Interviewer: The target is a carrier domain-containing protein from Teredinibacter turnerae: MDRQLVLNALVKAIKDVSPYAREEMEGWDEHRLENAYLVDLGVSSIDYCQIANIVMEQLDVHCSIDVFVQANNIRDIVTLFCSLNFPHSHKMSETKSQINF

The starting binder is a nanobody: QVKLQQSGGGLVQPGGSLRLSCAASESIPNVEAEGWYRQAPGNQRELVATILSSGKTIYADSVKGRFTISRDNAKNTVYLQMNNLEPGDTAVYYCNLFILYGSTYSETYWGQGTQVTVSS

The predicted pose of the binder on its target:
Amino acid sequence: MDRQLVLNALVKAIKDVSPYAREEMEGWDEHRLENAYLVDLGVSSIDYCQIANIVMEQLDVHCSIDVFVQANNIRDIVTLFCSLNFPHSHKMSETKSQINF
Amino acid sequence: QVKLQQSGGGLVQPGGSLRLSCAASESIPNVEAEGWYRQAPGNQRELVATILSSGKTIYADSVKGRFTISRDNAKNTVYLQMNNLEPGDTAVYYCNLFILYGSTYSETYWGQGTQVTVSS
């Protein structure tokens, strides 16, 4: 799974579900964004579950809510979702491009 | 190419313990997550435990407090210590490494699987 696609889906879901978090995140660079904890953005437990469901449906990934909530900051949530058994991870030879490192 | 060699597993009585190992054939840079999954007959493969590149460990609720994931960097090996095993833990266990190349794409390597059977 493309990390930027996962990050964008998560950030959009956070902003769509929590107007307070949307306001707090305005003008943040990616470093500050990725190190942010959802609890510090005022995301409630109900909002957390709604965010998880939106992202999991959009990315077509399977993950229980109790697993999702253990990843507390945006970076760890993105890493968790990228690491789950996504359809693209089944195609090892097809998903590799030669871009960098 | 990275190869993952699993060891451990087998038949154990309820309440027993097992330790699974997953050794990588070489040291790999850019590993973003390492984990254990399991699949019982008729079910989807599910996450059991993972270590993220940040060092954060995450467990399925059904194994939390009973299973411990750990890593030995010198041996390129990830372990799953399973205590107080229950019949519901019966499954084929798979380890994996998740490698993320920038923001564009990823690779996932799977071990061959090992059967764990909890039965009296």

Where do they meet?

Designer: Mainly on the target's helices. Numbering each chain sequentially, the binder's CDR2 lies against target V67, Q70, A71, D76, T79 and L80. Its CDR3 reaches target R3, C82 and S83, and its framework touches D66, S83 and L84. All structures and binding effects here are computed, not measured.

Interviewer: Does combining A33T, I58Y and F98T make the binder stick better?

Designer: No, predicted binding is far worse, with no reliable pose. In the starting design, I58 in CDR2 rests on target V67, Q70, A71 and L80, F98 in CDR3 covers C82 and S83, and A33 in CDR1 grazes S83. Tyrosine may crowd the patch that isoleucine fits, but any of the edits could be responsible.

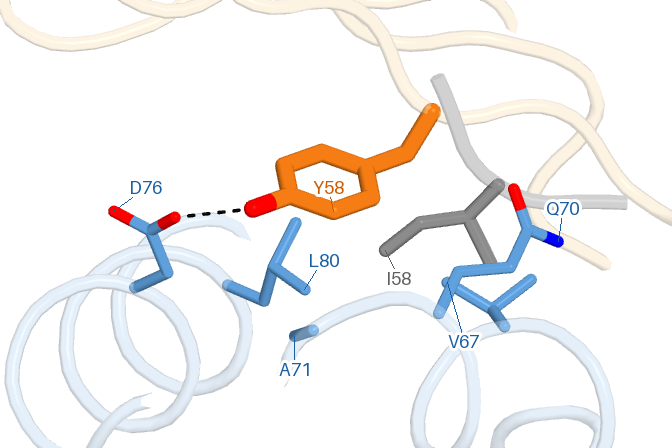
I58Y beside target V67, Q70, A71 and L80, with the old side chain gray, the new one orange and target residues blue. Throughout, dashed lines are the polar contacts of just the one model drawn; the text follows the consensus of the predictions, so the two can differ.

Interviewer: Rate L52F, F98N and Y109L together.

Designer: Beneficial, by prediction, so this mutant becomes the current lead. F52 in CDR2 meets target D76 and T79 as leucine does, perhaps covering them better with its broad ring. N98 makes much lighter contact than phenylalanine, and CDR3 position 109 has no steady partner either way. The pose shifts: binder Y37 and S54 lose hydrogen bonds, while K56 gains one to target N72 and R45 reaches target F86. No edit can take sole credit.

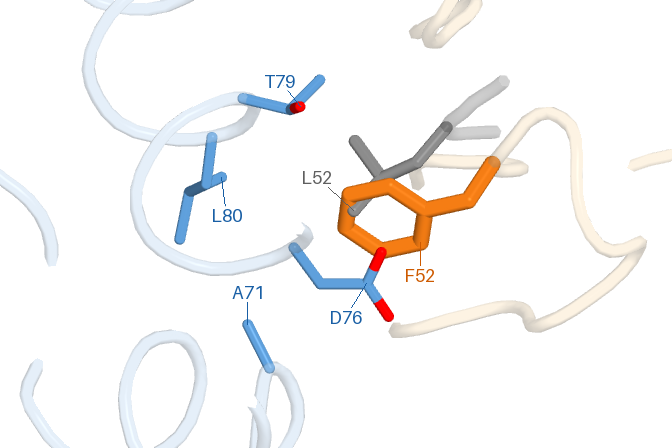
L52F beside target A71, D76, T79 and L80.

Interviewer: My colleague thinks F52L with Y59G binds more poorly than the current lead. Is that true?

Designer: Yes, much more poorly in the prediction. Leucine keeps target D76 but loses T79. CDR2 position 59 bonds to target Q70 through its backbone, which glycine still does, though its flexibility may loosen the loop. The hydrogen bonds from binder Y37 and S54 return, apparently without compensating.

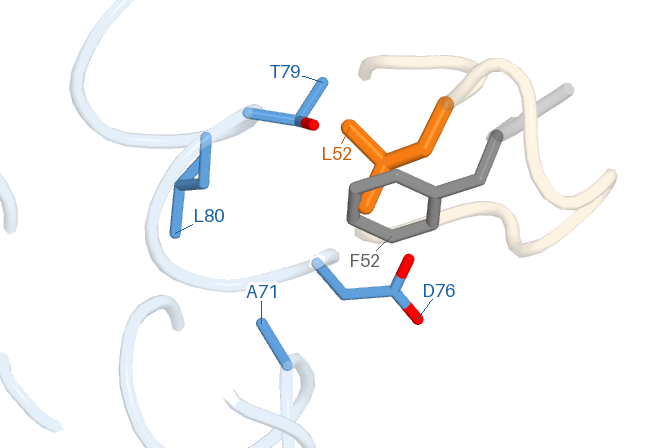
F52L beside target A71, D76, T79 and L80.

Interviewer: Does F52L with N98L improve binding?

Designer: No, it is predicted to make binding worse. L98 lies against target C82 and S83, which asparagine only brushes. But L52 again loses target T79, and binder K56 loses its hydrogen bond to N72 and salt bridge to D76. The ring at 52 may help hold CDR2 in position.

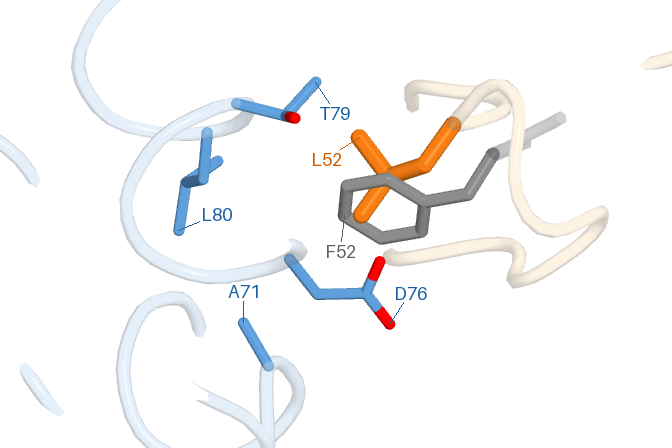
F52L near target A71, D76, T79 and L80.

Interviewer: How do you rate K56Y, I58V and S106T?

Designer: Harmful, the predictions suggest. In CDR2, Y56 keeps lysine's hydrogen bonds to target N72 and the Q70 backbone, but a neutral ring cannot form the salt bridge with D76. That is a plausible cost. V58 still touches target Q70, and T106 in CDR3 keeps its backbone bond to M1 while adding contact with R3 and C82.

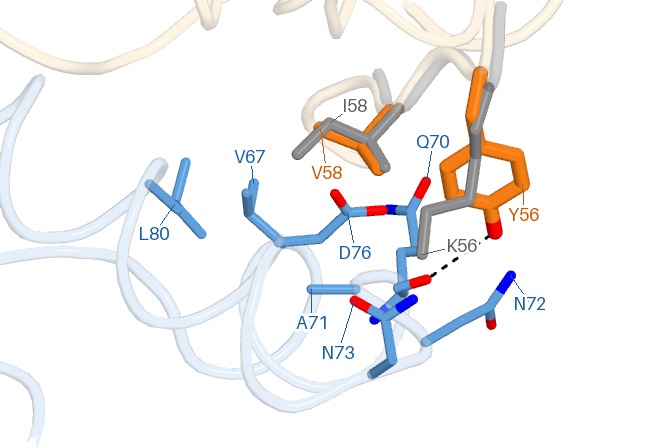
K56Y and I58V with target Q70, N72, D76 and their neighbors.

Interviewer: Is my colleague right that E32D, I58W and T104S weaken binding?

Designer: Yes, the computed drop is large. E32 in CDR1 only skims target T79, whereas D32 hydrogen-bonds to it and forms salt bridges with R3 and R75. W58 spreads from target Q70 onto D66 and V67, and S104 in CDR3 retains the backbone bond to R3. Those gains don't explain the result. The pose shifts and binder K56 loses its bond to Q70, so the bulky tryptophan may be displacing CDR2.

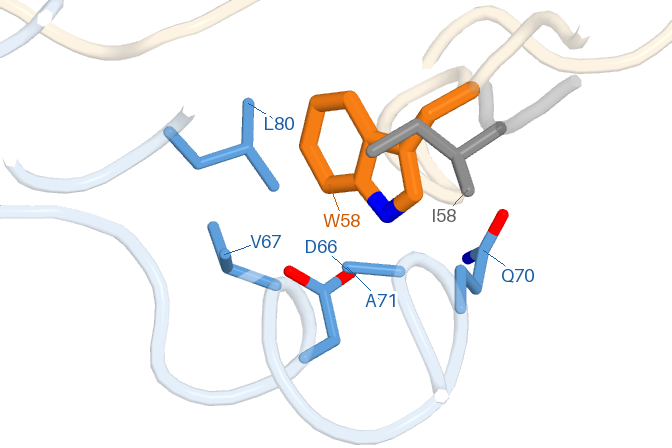
I58W beside target D66, V67, Q70, A71 and L80.

Interviewer: Do Y59S and S106V make it stick better?

Designer: No, predicted binding is worse. Both positions keep their backbone bonds, 59 to target Q70 and 106 to M1, and valine adds contact with R3 and C82. The contacts offer no clear cause, though tyrosine may support the binder's own structure.

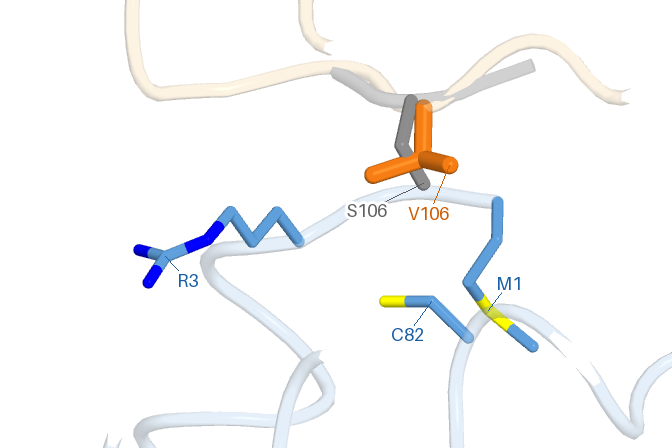
S106V beside target M1, R3 and C82.

Interviewer: Rate F52L paired with S53G.

Designer: Very harmful, by prediction. CDR2 position 53 has no steady target contact before or after. Leucine once more gives up target T79, and binder K56 loses its links to N72 and D76. Glycine may add unwanted flexibility, but the recurring loss at T79 points toward position 52.

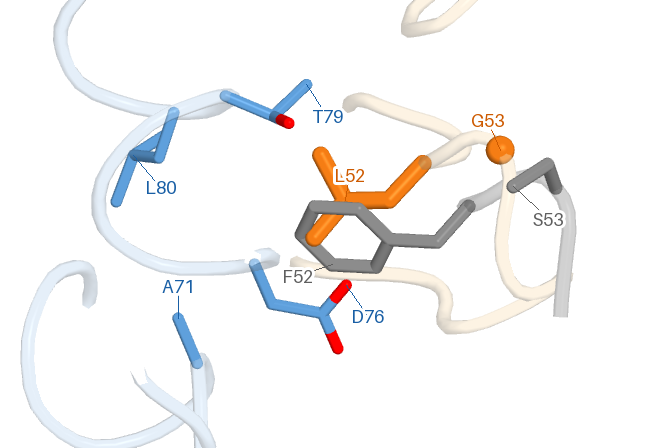
F52L and S53G near target A71, D76, T79 and L80.

Interviewer: My colleague expects K56Y with I58A to bind more poorly. Do you agree?

Designer: Yes, it is predicted to be far weaker. Y56 now merely leans on target N72, without lysine's hydrogen bonds or salt bridge. A58 still touches target Q70, but binder F52 slips off T79. Alanine may be too small to keep this stretch seated.

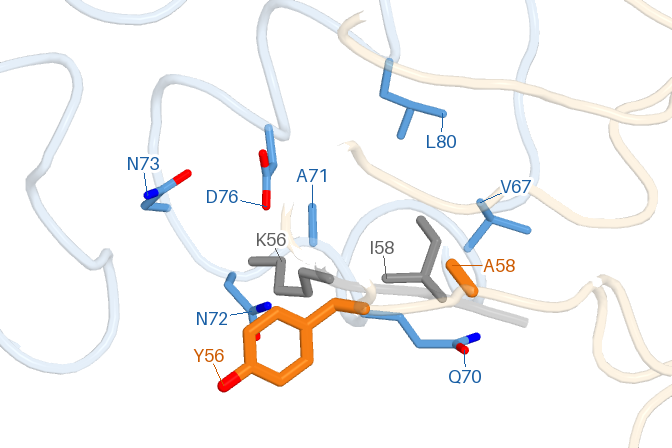
K56Y and I58A with target Q70, N72, D76 and their neighbors.

Interviewer: Does F52N with L100K help?

Designer: No, predicted binding falls sharply, and no dependable pose emerges. Asparagine removes the ring that covers target D76 and T79. L100 in CDR3 sits at the edge of target R3, so lysine would bring like charges together. Either could matter.

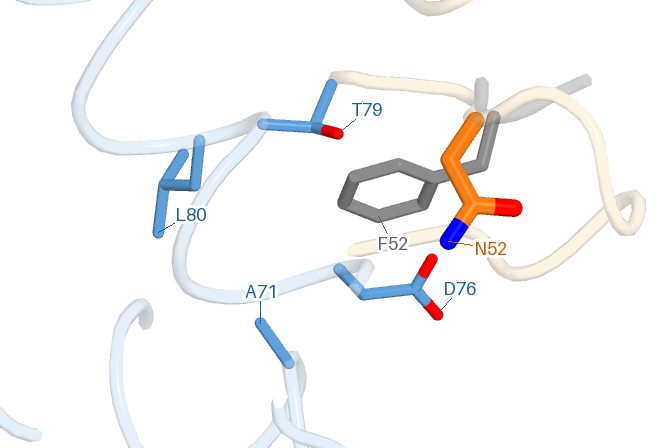
F52N overlaid on the current lead's pose, beside target A71, D76, T79 and L80.

Interviewer: What is your rating for L100I, S103G and Y105T?

Designer: Neutral, most likely: predicted binding is about the same, and the current lead stays. All sit in CDR3. I100 presses more firmly on target R3, while G103 gives up a faint contact there. T105 loses tyrosine's contact with target M1, and binder S106 loses its backbone bond to M1. Either those M1 contacts are worth little, or a gain elsewhere offsets them.

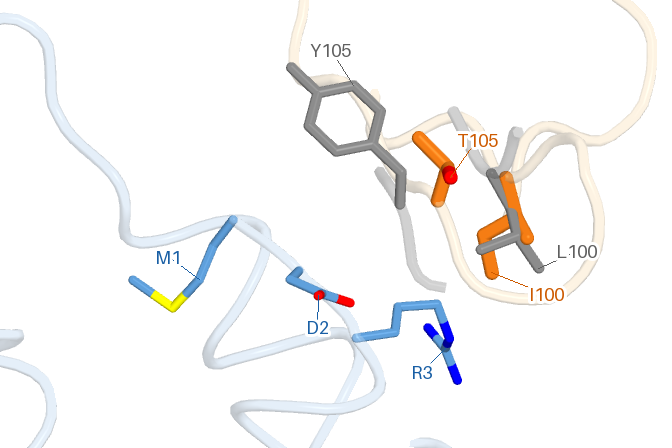
Y105T and L100I beside target M1, D2 and R3.

Interviewer: Is it true that F52D, L100F and S106K give a poorer binder?

Designer: Yes, far poorer in the prediction, with no trustworthy pose. Aspartate replaces the ring with a negative charge beside target D76, which could repel it. F100 adds bulk near target R3, and K106 puts a positive charge in the same area, where serine bonds to M1. Their effects cannot be separated.

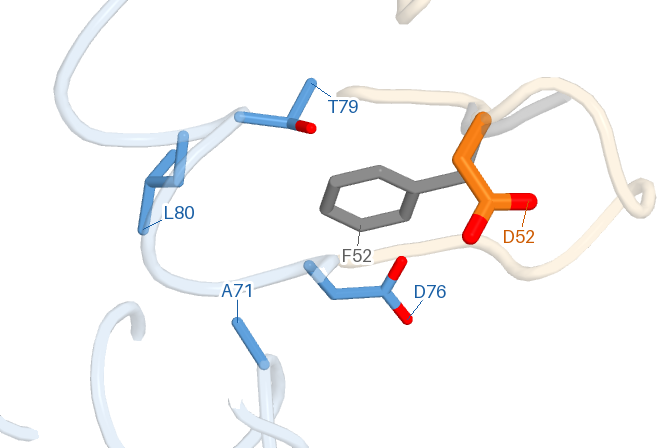
F52D overlaid on the current lead's pose, beside target A71, D76, T79 and L80.

Interviewer: Do L100F and S106V alone improve binding?

Designer: No, modelled binding is much worse. F100 reaches target R3 and T79, where leucine only grazes R3. V106 touches R3 and C82 but loses the backbone bond to M1, and binder Y105 leaves M1 too. The added bulk may push CDR3 out of alignment.

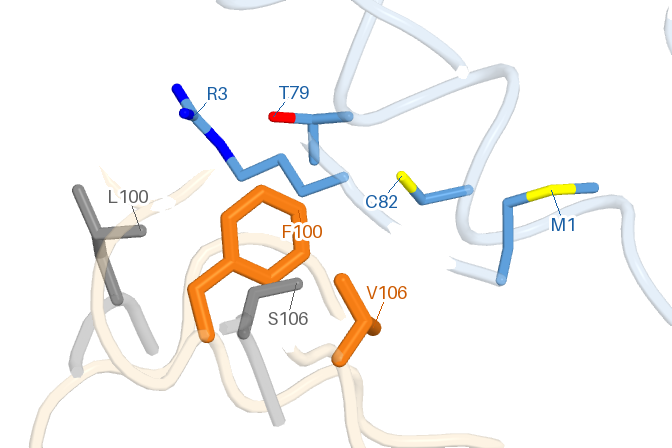
S106V and L100F beside target M1, R3, T79 and C82.

Interviewer: Rate Y101V with T108N.

Designer: Beneficial, by prediction, and this mutant becomes the current lead. Both edits are in CDR3. Position 101 has no steady target contact either way. T108 only brushes target C82 and S83, whereas N108 hydrogen-bonds to the C82 backbone and rests on S83. Binder N98 and S106 also settle against S83 and C82 respectively, though K56 loses its bond to Q70. Asparagine's longer reach is a plausible cause, but V101 may contribute.

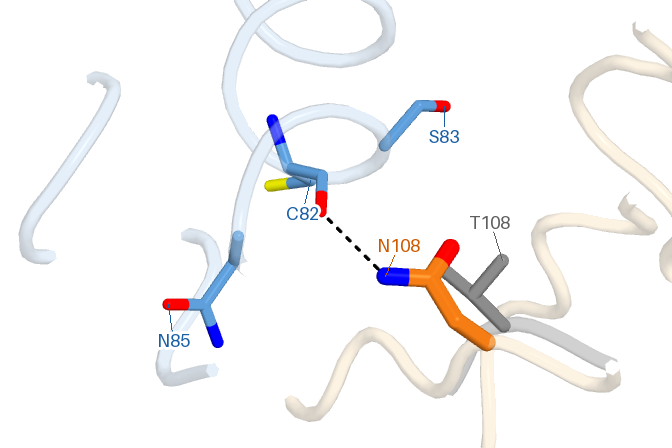
T108N beside target C82, S83 and N85.

Interviewer: My colleague thinks E32R, N98D and S106M bind more poorly than this lead. Is that so?

Designer: Yes, predicted binding is far weaker, and the pose is unresolved. R32, replacing a glutamate that skims target T79, could be repelled by R3 and R75. D98 puts a charge where asparagine rests on target S83, and M106 may be too long for serine's place by M1 and C82.

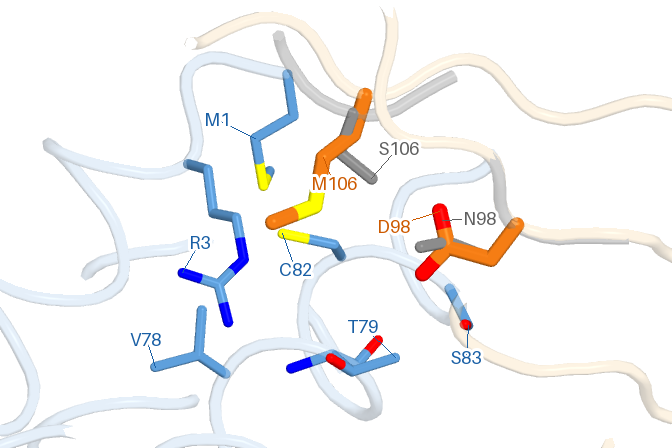
N98D and S106M overlaid on the current lead's pose, near target M1, R3, C82 and S83.

Interviewer: Does F52K with Y105V make the binder stick better?

Designer: No, computed binding is far worse, without a credible pose. Lysine could in principle pair with target D76, but it lacks the flat face that F52 lays across A71, D76 and T79. V105 also removes the ring touching target M1. Since an earlier mutant tolerates threonine at 105, position 52 is the likelier cause.

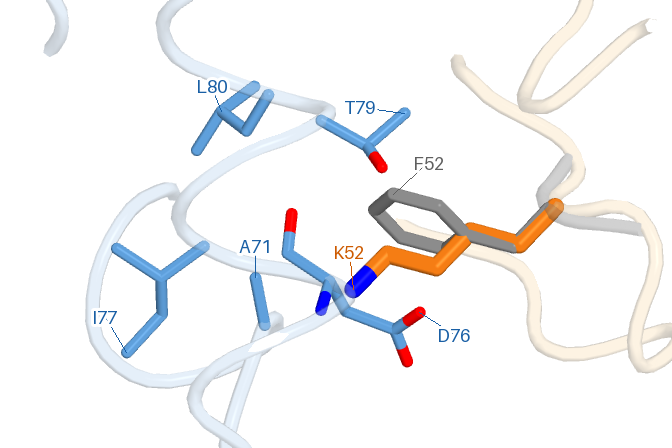
F52K overlaid on the current lead's pose, beside target A71, D76, T79 and L80.

Interviewer: Which design comes out best?

Designer: The one carrying L52F, F98N, Y101V, T108N and Y109L: QVKLQQSGGGLVQPGGSLRLSCAASESIPNVEAEGWYRQAPGNQRELVATIFSSGKTIYADSVKGRFTISRDNAKNTVYLQMNNLEPGDTAVYYCNLNILVGSTYSENLWGQGTQVTVSS

It is predicted to bind far better than the start, with a confidently modelled interface.

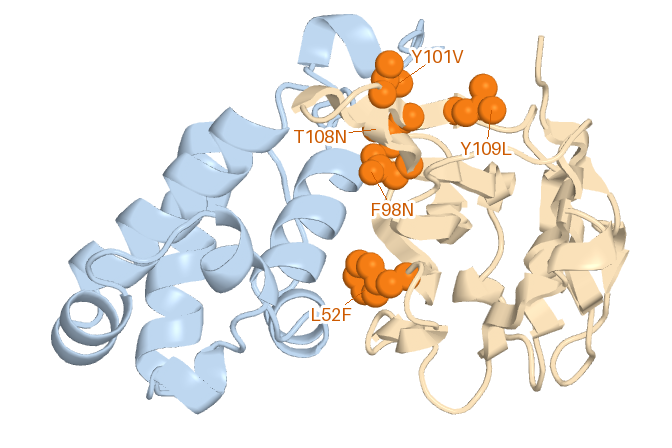
The whole final complex, with the target pale blue, the binder pale orange and side chains that differ from the start as orange spheres.

Interviewer: So what does this target want from a binder?

Designer: In CDR2, the predictions favor phenylalanine at 52 over target A71, D76 and T79, lysine at 56 pairing with D76 and N72, and a medium-sized hydrophobic isoleucine at 58 against Q70 and L80, with Y59 retained. In CDR3, they favor neutral polar side chains around target C82 and S83: N98, S106 and especially N108, with its bond to the target backbone. Leucine or isoleucine suits position 100 beside target R3. Framework Y37, R45 and W110 complete the interface around target F86.

They disfavor smaller or charged residues at 52, losing the charge at 56, resizing 58, and extra bulk at 100 and 106. Because the edits come in groups, these preferences are inferences, and added contacts alone often fail to improve predicted binding.